# Reading a minibinder's interface with a bacterial antitoxin

The target is a bacterial antitoxin, possibly a single domain of it.

Target sequence: MRYSTQVKPISYLKANAAKVLLQLTEQREPLIITQNGEAKAVIQDVASYEETQETLALLKILALGNQEIEAGKVKPVNDVAARLRAKSAGR

Starting binder sequence: SEPYIIDSMLSDSVDLALDLLDRGRRSGDLAAGEKSVRKVETELLKVANSPTIAELFNEIIEKYQ

Predicted complex (target, then binder):
């Protein structure tokens, strides 16, 4: 299933490295690697990793912004946008 | 009444959008960059539902293409 996380022992990765890379890229589902019955690592495709990092960057911006609830930090959207547009036009 | 937003949320999100577009240009995948920027826009519209945000992000995407 596309939404299920697969779990495989390290011996599977050793024997099937090329297949694993292909499946990661095609299915975009992470693989959990076990050793001695314990989960040790997660392997995922680079594109999914990058999307997760982008989402985290945005969440950080939103979370840090919410901590800045001071009168001088909250402004009308139109005022902020005008400032940003003016900055861009001035290069 | 006019929507309000914390200045840093919009300004830092625009900087993030520019970084994402720049990465798409360097990697040769402009469509992926635009898709990532549209996700940023979508989340900002949940914080402050303003057509000005949508217009600003359209301008950013058009300027980089």
């Amino acid at each position: 299933m596309r939404y299920s996380t697969q779990v495989k022992p390290i011996s599977y990765l050793k024997a099937n490295a090329a297949k694993v890379l292909l499946q990661l890229t095609e299915q975009r589902e992470p693989l959990i690697i076990t050793q001695n019955g314990e989960a040790k690592a997660v392997i995922q495709d680079v594109a999914s990793y990058e999307e997760t990092q982008e989402t985290l960057a945005l969440l950080k911006i939103l979370a840090l912004g919410n901590q800045e609830i001071e009168a001088g930090k909250v402004k009308p959207v139109n005022d902020v946008a005008a400032r940003l547009r003016a900055k861009s036009a001035g290069r | 009444s006019e929507p309000y937003i914390i200045d840093s949320m919009l300004s830092d999100s625009v900087d993030l959008a520019l970084d994402l577009l720049d990465r798409g240009r360097r990697s040769g995948d402009l469509a992926a960059g635009e898709k990532s920027v549209r996700k940023v826009e979508t989340e900002l519209l949940k914080v402050a539902n303003s057509p000005t945000i949508a217009e600003l992000f359209n301008e950013i995407i058009e300027k980089y293409q």

All structures here are models, and every effect on binding is an estimate drawn from them, untested by experiment.

## The binder's N-terminal loop and first helix

Mutant 1 takes the starting binder as its baseline. Binder Glu2 rests on target Pro76 and hydrogen-bonds to target Asn78, Asp12 touches target Ile61, and Ser36 hydrogen-bonds to target Glu54. What does p.Glu2Met + p.Asp12Met + p.Ser36His do?

Result: It is predicted to bind far worse, and no reliable bound arrangement emerges. Methionine cannot reproduce glutamate's hydrogen bonding, and histidine may not fit where serine did, but the causes cannot be separated.

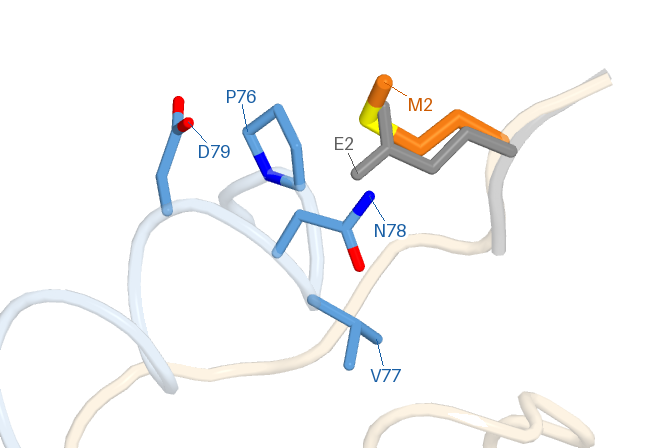
Binder p.Glu2Met is shown near target Pro76, Asn78 and Asp79, with the old side chain gray, the new one orange and target residues blue. In every panel, a dashed line is a polar contact in that particular model; the text counts only contacts that most of the models share.

Binder Asp7 forms salt bridges with target Lys75 and Arg83, touches target Val80 and shares a backbone hydrogen bond with target Lys73, while Val40 grazes target Leu58. How does mutant 2, p.Asp7Tyr + p.Val40Met, fare?

Result: Predicted binding is about the same, so the baseline stays. Tyr7 lies against target Val80, Arg83 and Leu84, and Met40 reaches target Leu58. The added packing may offset the lost polar bonds.

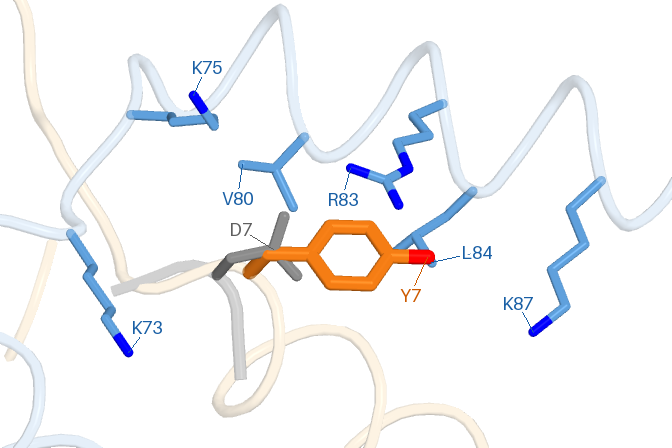
Binder p.Asp7Tyr is shown among target Lys75, Val80, Arg83 and Leu84.

Mutant 3 is p.Tyr4Ser + p.Leu10His + p.Arg23Gln. Binder Tyr4 covers the target loop at Val74, Lys75 and Pro76, Leu10 meets target Val80 and Leu84, and Arg23 pairs with target Glu54. Which way does the prediction go?

Result: The calculation strongly disfavors it and cannot place the binder with confidence. Serine offers much less surface than tyrosine, histidine brings polarity to a hydrophobic patch, and glutamine cannot form a salt bridge. Any of these could contribute.

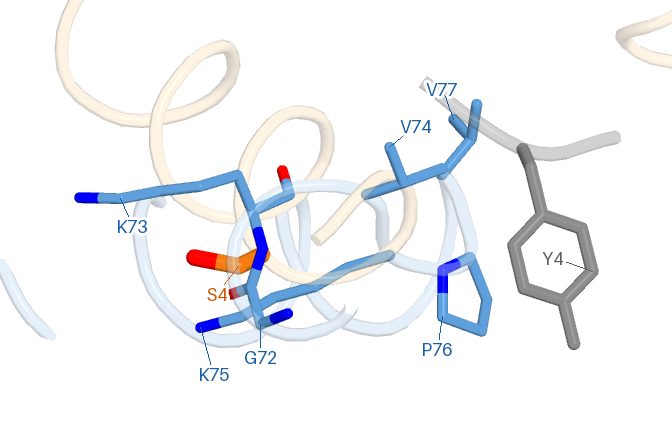
Binder p.Tyr4Ser is overlaid on the baseline pose beside target Val74, Lys75 and Pro76.

In the binder's first helix, Leu18 has no steady contact with the target, and Leu20 leans on target Glu54. What follows from mutant 4, p.Leu18Phe + p.Leu20Ile?

Result: This mutant is predicted to bind far better and becomes the baseline, with both mutations carried forward. Phe18 lies against target Arg91, while Ile20 keeps the contact with target Glu54. Aromatic rings pack well against arginine, so the added contact is a plausible reason, although neither mutation is tested alone.

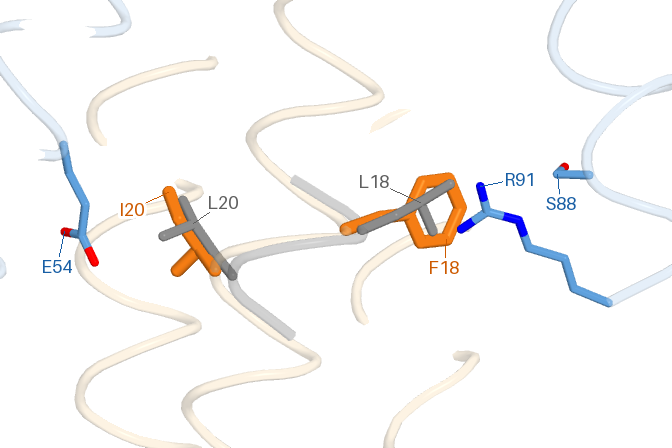
Binder p.Leu18Phe + p.Leu20Ile is shown with target Glu54, Ser88 and Arg91.

## Around target Glu54, Gly65 and Val77

Binder Met9 lies across target Leu62, Gly65 and Asn66. In the third helix, Thr52 touches target Val77 and hydrogen-bonds to target Asn78. How does mutant 5, p.Met9Gln + p.Thr52Phe, compare with the baseline?

Result: Predicted binding is far worse, with no dependable pose. Glutamine is about as long as methionine, but its amide may be costly to bury. Phenylalanine also removes the hydroxyl at position 52 and needs more room.

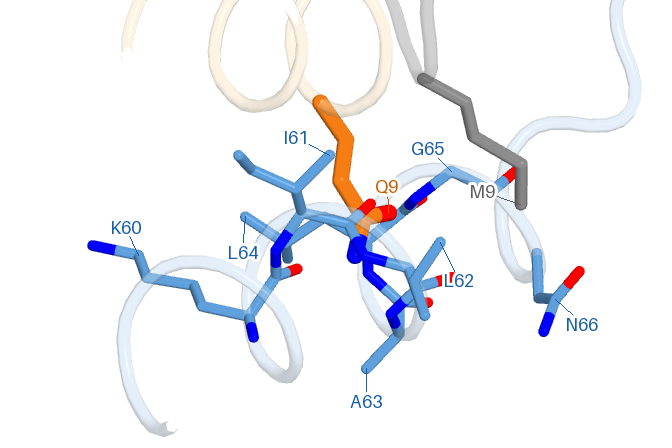
Binder p.Met9Gln is overlaid on the baseline pose near target Leu62, Gly65 and Asn66.

Mutant 6 combines p.Glu2Asp + p.Phe18Tyr + p.Arg23Glu. Binder Glu2 contacts target Pro76 and Asn78, Phe18 meets target Arg91, and Arg23 touches target Glu50 while pairing with target Glu54. What is the effect?

Result: It is heavily disfavored by the calculation, and its placement is uncertain. The charge reversal at position 23 is a natural suspect, since it would put an acid beside the target's glutamates. The two conservative mutations may also matter.

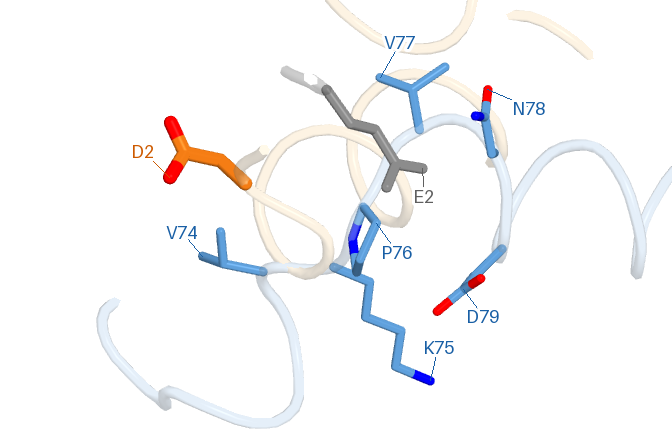
Binder p.Glu2Asp is overlaid on the baseline pose near target Pro76, Asn78 and Asp79.

Binder Ile6 reaches from its loop to target Gly65 and Glu68, next to where Met9 covers target Leu62, Gly65 and Asn66. What happens in mutant 7, p.Ile6Asp + p.Met9Tyr?

Result: The mutant is predicted to bind far worse and yields no trustworthy complex. Aspartate could repel target Glu68, and a rigid tyrosine ring may follow the target helix less easily than flexible methionine.

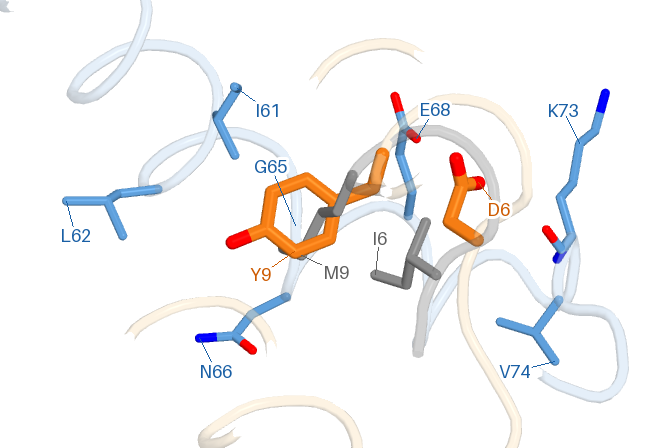
Binder p.Ile6Asp + p.Met9Tyr is shown with target Leu62, Gly65, Asn66 and Glu68.

Mutant 8 carries p.Arg23Gly + p.Thr52Ser. Binder Arg23 engages target Glu50 and Glu54, and Thr52 engages target Val77 and Asn78. How does the calculation respond?

Result: It strongly disfavors the pair, leaving the pose unresolved. Glycine gives up the salt bridge and may loosen the helix. Serine keeps a hydroxyl but lacks threonine's methyl group, which could help with packing against target Val77.

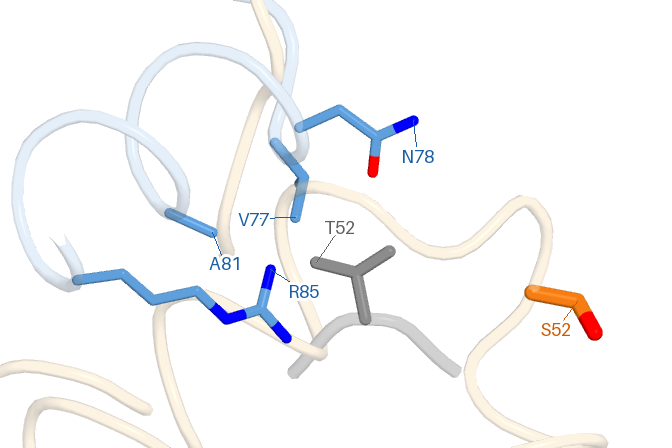
Binder p.Thr52Ser is overlaid on the baseline pose beside target Val77, Asn78 and Ala81.

Binder Ile5 shares a backbone hydrogen bond with target Lys75 and touches target Val77. Asp7 forms salt bridges with target Lys75 and Arg83, and Ile20 rests on target Glu54. Where does mutant 9, p.Ile5Leu + p.Asp7Ile + p.Ile20Phe, stand?

Result: Binding is predicted to be far worse, and no new contacts can be assigned. Mutant 2 loses the same salt bridges with little net change, so their loss may not be the whole explanation. Isoleucine may fail to compensate as tyrosine seems to, or the shapes at positions 5 and 20 may fit poorly.

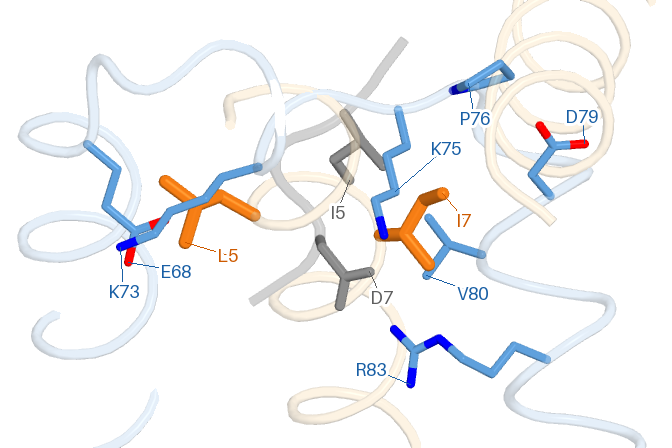
Binder p.Ile5Leu + p.Asp7Ile is overlaid on the baseline pose near target Lys75, Val80 and Arg83.

Mutant 10 is p.Ile5Phe + p.Met9Gln + p.Asp12Phe. Binder Ile5 sits against target Val77, Met9 against target Leu62, Gly65 and Asn66, and Asp12 against target Ile61. What do these replacements bring?

Result: The calculation disfavors them by a wide margin and settles on no clear pose. Gln9 also appears in mutant 5, which suggests a preference for methionine there, though crowding by either new ring is possible too.

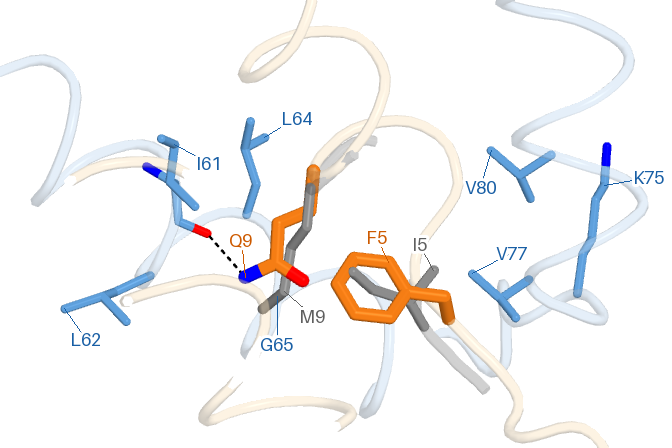
Binder p.Ile5Phe + p.Met9Gln is shown with target Leu62, Gly65, Lys75 and Val77.

## Target Leu58 and the target's C-terminal region

Binder Glu43, in the second helix, lies against target Leu58, and Glu59, in the third, forms a salt bridge with target Arg85. How does mutant 11, p.Glu43Leu + p.Glu59Trp, do?

Result: It is predicted to bind far worse, without a convincing bound arrangement. Leucine looks like a reasonable neighbor for target Leu58, but glutamate can pack through its carbon stem while keeping its charge in water. Losing that balance, or the salt bridge at position 59, may explain the drop.

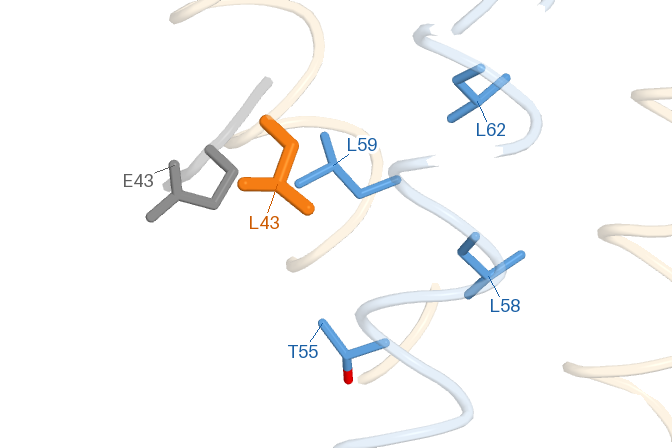
Binder p.Glu43Leu is shown beside target Thr55, Leu58, Leu59 and Leu62.

Mutant 12 introduces p.Leu10Asn + p.Phe18Asp. Binder Leu10 nestles against target Val80 and Leu84, and Phe18 against target Arg91. What comes of the exchange?

Result: The mutant is strongly disfavored by the calculation, and its pose is unreliable. As in mutant 3, a polar residue at position 10 would face a hydrophobic patch, a likely liability. Any attraction between Asp18 and target Arg91 appears insufficient to compensate.

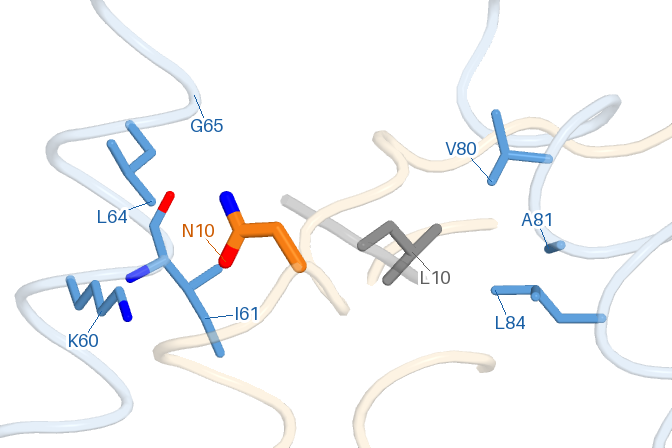
Binder p.Leu10Asn is overlaid on the baseline pose near target Val80, Ala81 and Leu84.

With binder Asp7 paired to target Lys75 and Arg83, and Phe18 resting on target Arg91, what is expected of mutant 13, p.Asp7Tyr + p.Phe18Gln?

Result: The prediction is for far worse binding, with no well-defined complex. Tyr7 is tolerated in mutant 2, which points toward Gln18. That mutant also differs at positions 20 and 40, however, so the inference is tentative.

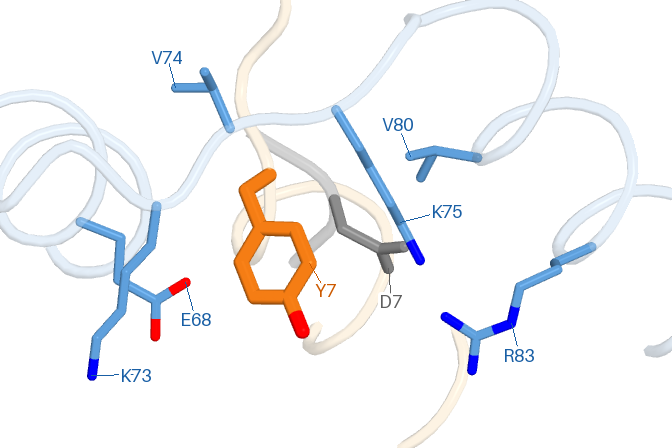
Binder p.Asp7Tyr is shown with target Lys73, Lys75, Val80 and Arg83.

Mutant 14 is p.Phe18Glu + p.Ile20Tyr + p.Ile53Tyr. Binder Phe18 touches target Arg91, Ile20 touches target Glu54, and Ile53 touches target Val77. How is this combination judged?

Result: The calculation sharply disfavors it and gives no contacts that can be trusted. Glutamate removes the aromatic face at position 18, and either tyrosine may be too large for a site that holds isoleucine.

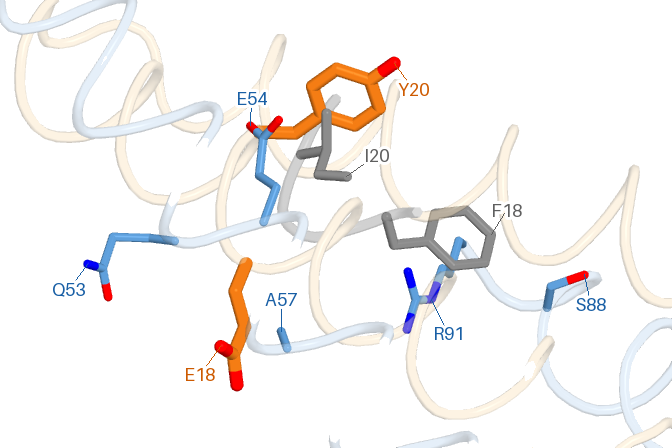
Binder p.Phe18Glu + p.Ile20Tyr is overlaid on the baseline pose near target Glu54, Ser88 and Arg91.

Binder Phe18 meets target Arg91, Glu43 meets target Leu58, and Glu59 pairs with target Arg85. What about mutant 15, p.Phe18Tyr + p.Glu43Leu + p.Glu59Lys?

Result: It is predicted to bind far worse and cannot be positioned reliably. Lys59 would replace attraction to target Arg85 with repulsion, a plausible cause. Tyr18 and Leu43 each appear in another disfavored mutant, so neither can be cleared.

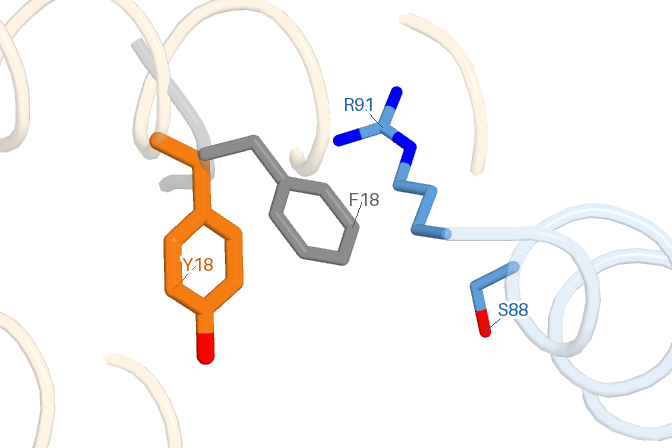
Binder p.Phe18Tyr is overlaid on the baseline pose beside target Ser88 and Arg91.

## The target's glutamates and the loop around Pro76

Mutant 16 brings p.Ile6Ser + p.Arg23His + p.Ala48Thr. Binder Ile6 lies on target Gly65 and Glu68, Arg23 touches target Glu50 and pairs with target Glu54, and Ala48, in a loop, skims target Val77. Which way does this one go?

Result: The calculation favors it, and all three mutations enter the baseline. Ser6 hydrogen-bonds to target Glu68 and contacts target Gly65 and Ile69. His23 gives up the salt bridge but hydrogen-bonds to target Glu50, while Thr48 remains marginal. Elsewhere, binder Lys39 gains a hydrogen bond to target Thr55, and Asp7 loses its backbone bond to target Lys73. The new hydrogen bonds may account for the gain, though no single mutation can be credited.

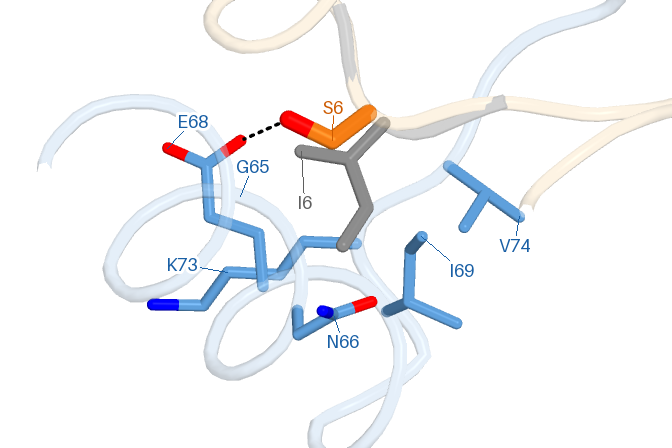
Binder p.Ile6Ser is shown among target Gly65, Glu68 and Ile69.

Binder Tyr4 spans target Val74, Lys75 and Pro76, and Ile53 presses on target Val77. What does mutant 17, p.Tyr4Arg + p.Ile53Met, change?

Result: Predicted binding is essentially unchanged, and the baseline is kept. Arg4 covers the same loop and hydrogen-bonds to the backbone of target Val74, whereas Met53 only brushes target Val77. A gain and a loss may cancel, or both may be minor.

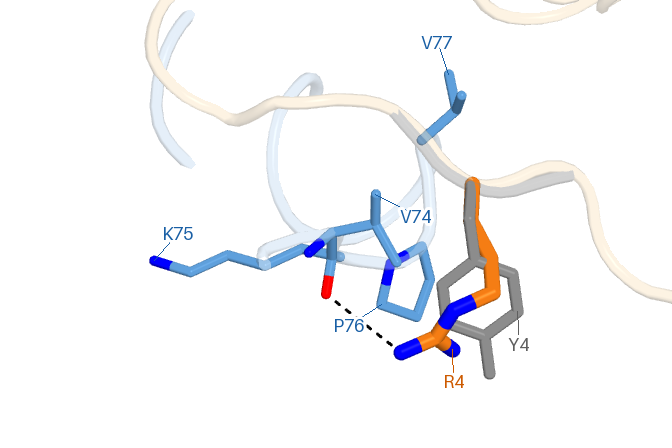
Binder p.Tyr4Arg is shown along target Val74, Lys75, Pro76 and Val77.

In this baseline, binder Glu2 contacts only target Pro76, Tyr4 covers target Val74 through Pro76, and Lys63 scarcely reaches target Ser88. How does mutant 18, p.Glu2Asn + p.Tyr4Arg + p.Lys63Met, compare?

Result: The calculation shows no clear preference, so these mutations are not adopted. Arg4 preserves the loop packing, while Asn2 and Met63 hardly meet the target. Binder Tyr64 gains a hydrogen bond to target Arg91 as Lys39 loses its bond to target Thr55, perhaps an even trade.

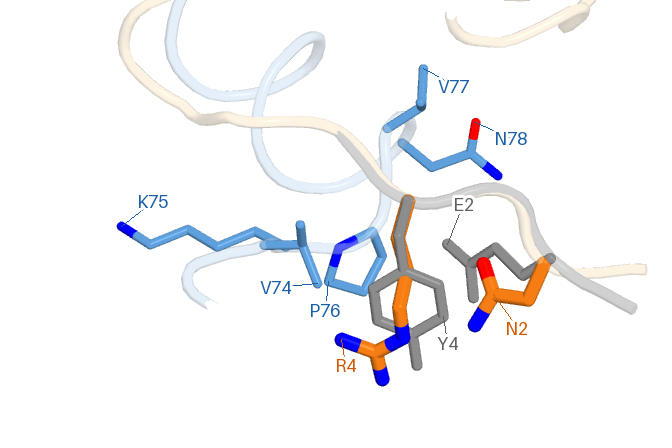
Binder p.Glu2Asn + p.Tyr4Arg is shown beside target Val74 through Asn78.

## The whole interface

The best design is mutant 16, which differs from the start by p.Ile6Ser + p.Leu18Phe + p.Leu20Ile + p.Arg23His + p.Ala48Thr and is predicted to bind far better than the starting binder.

Final binder sequence: SEPYISDSMLSDSVDLAFDILDHGRRSGDLAAGEKSVRKVETELLKVTNSPTIAELFNEIIEKYQ

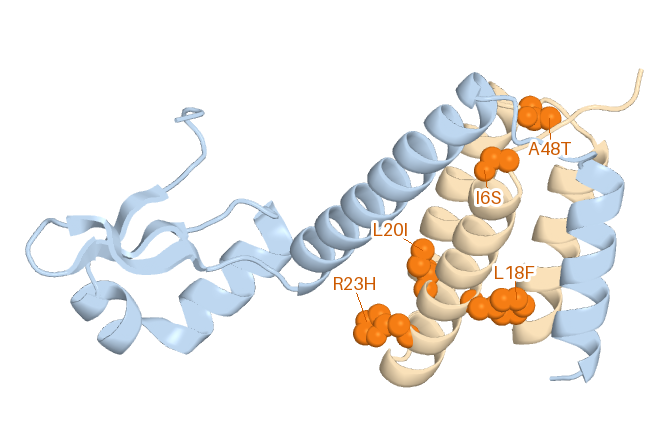
The final complex is shown with the target pale blue, the binder pale orange and side chains that differ from the start as orange spheres.

The predictions favor nonpolar side chains along the target's helices. Binder Met9 and Leu16 cover the target stretch from Ala57 to Ile69, Leu10 and Val14 meet target Leu84, and Ile53 and Leu56 meet target Val77 and Ala81. Binder Phe18, against target Ser88 and Arg91, is favored together with Ile20. Along the target loop, binder Pro3 and Ile5 supply backbone hydrogen bonds, and position 4 seems to need a large side chain, with tyrosine and arginine both accommodated.

Around this packing, the predictions favor complementary polar groups: binder Ser6 by target Glu68, His23 by target Glu50, and Thr52 by target Asn78. Acids suit the target's basic residues, with binder Glu55 and Glu59 facing target Arg85 and binder Asp7 facing target Lys75 and Arg83, although tyrosine can serve at position 7 in one setting.

The calculations argue against polar replacements for binder Met9, Leu10 or Phe18, acids beside the target's glutamates, a positive charge beside target Arg85, and aromatic rings at binder positions 5, 12, 20, 52 or 53. Each of these cautions comes from mutations made in combination, so it is a working inference about the individual position.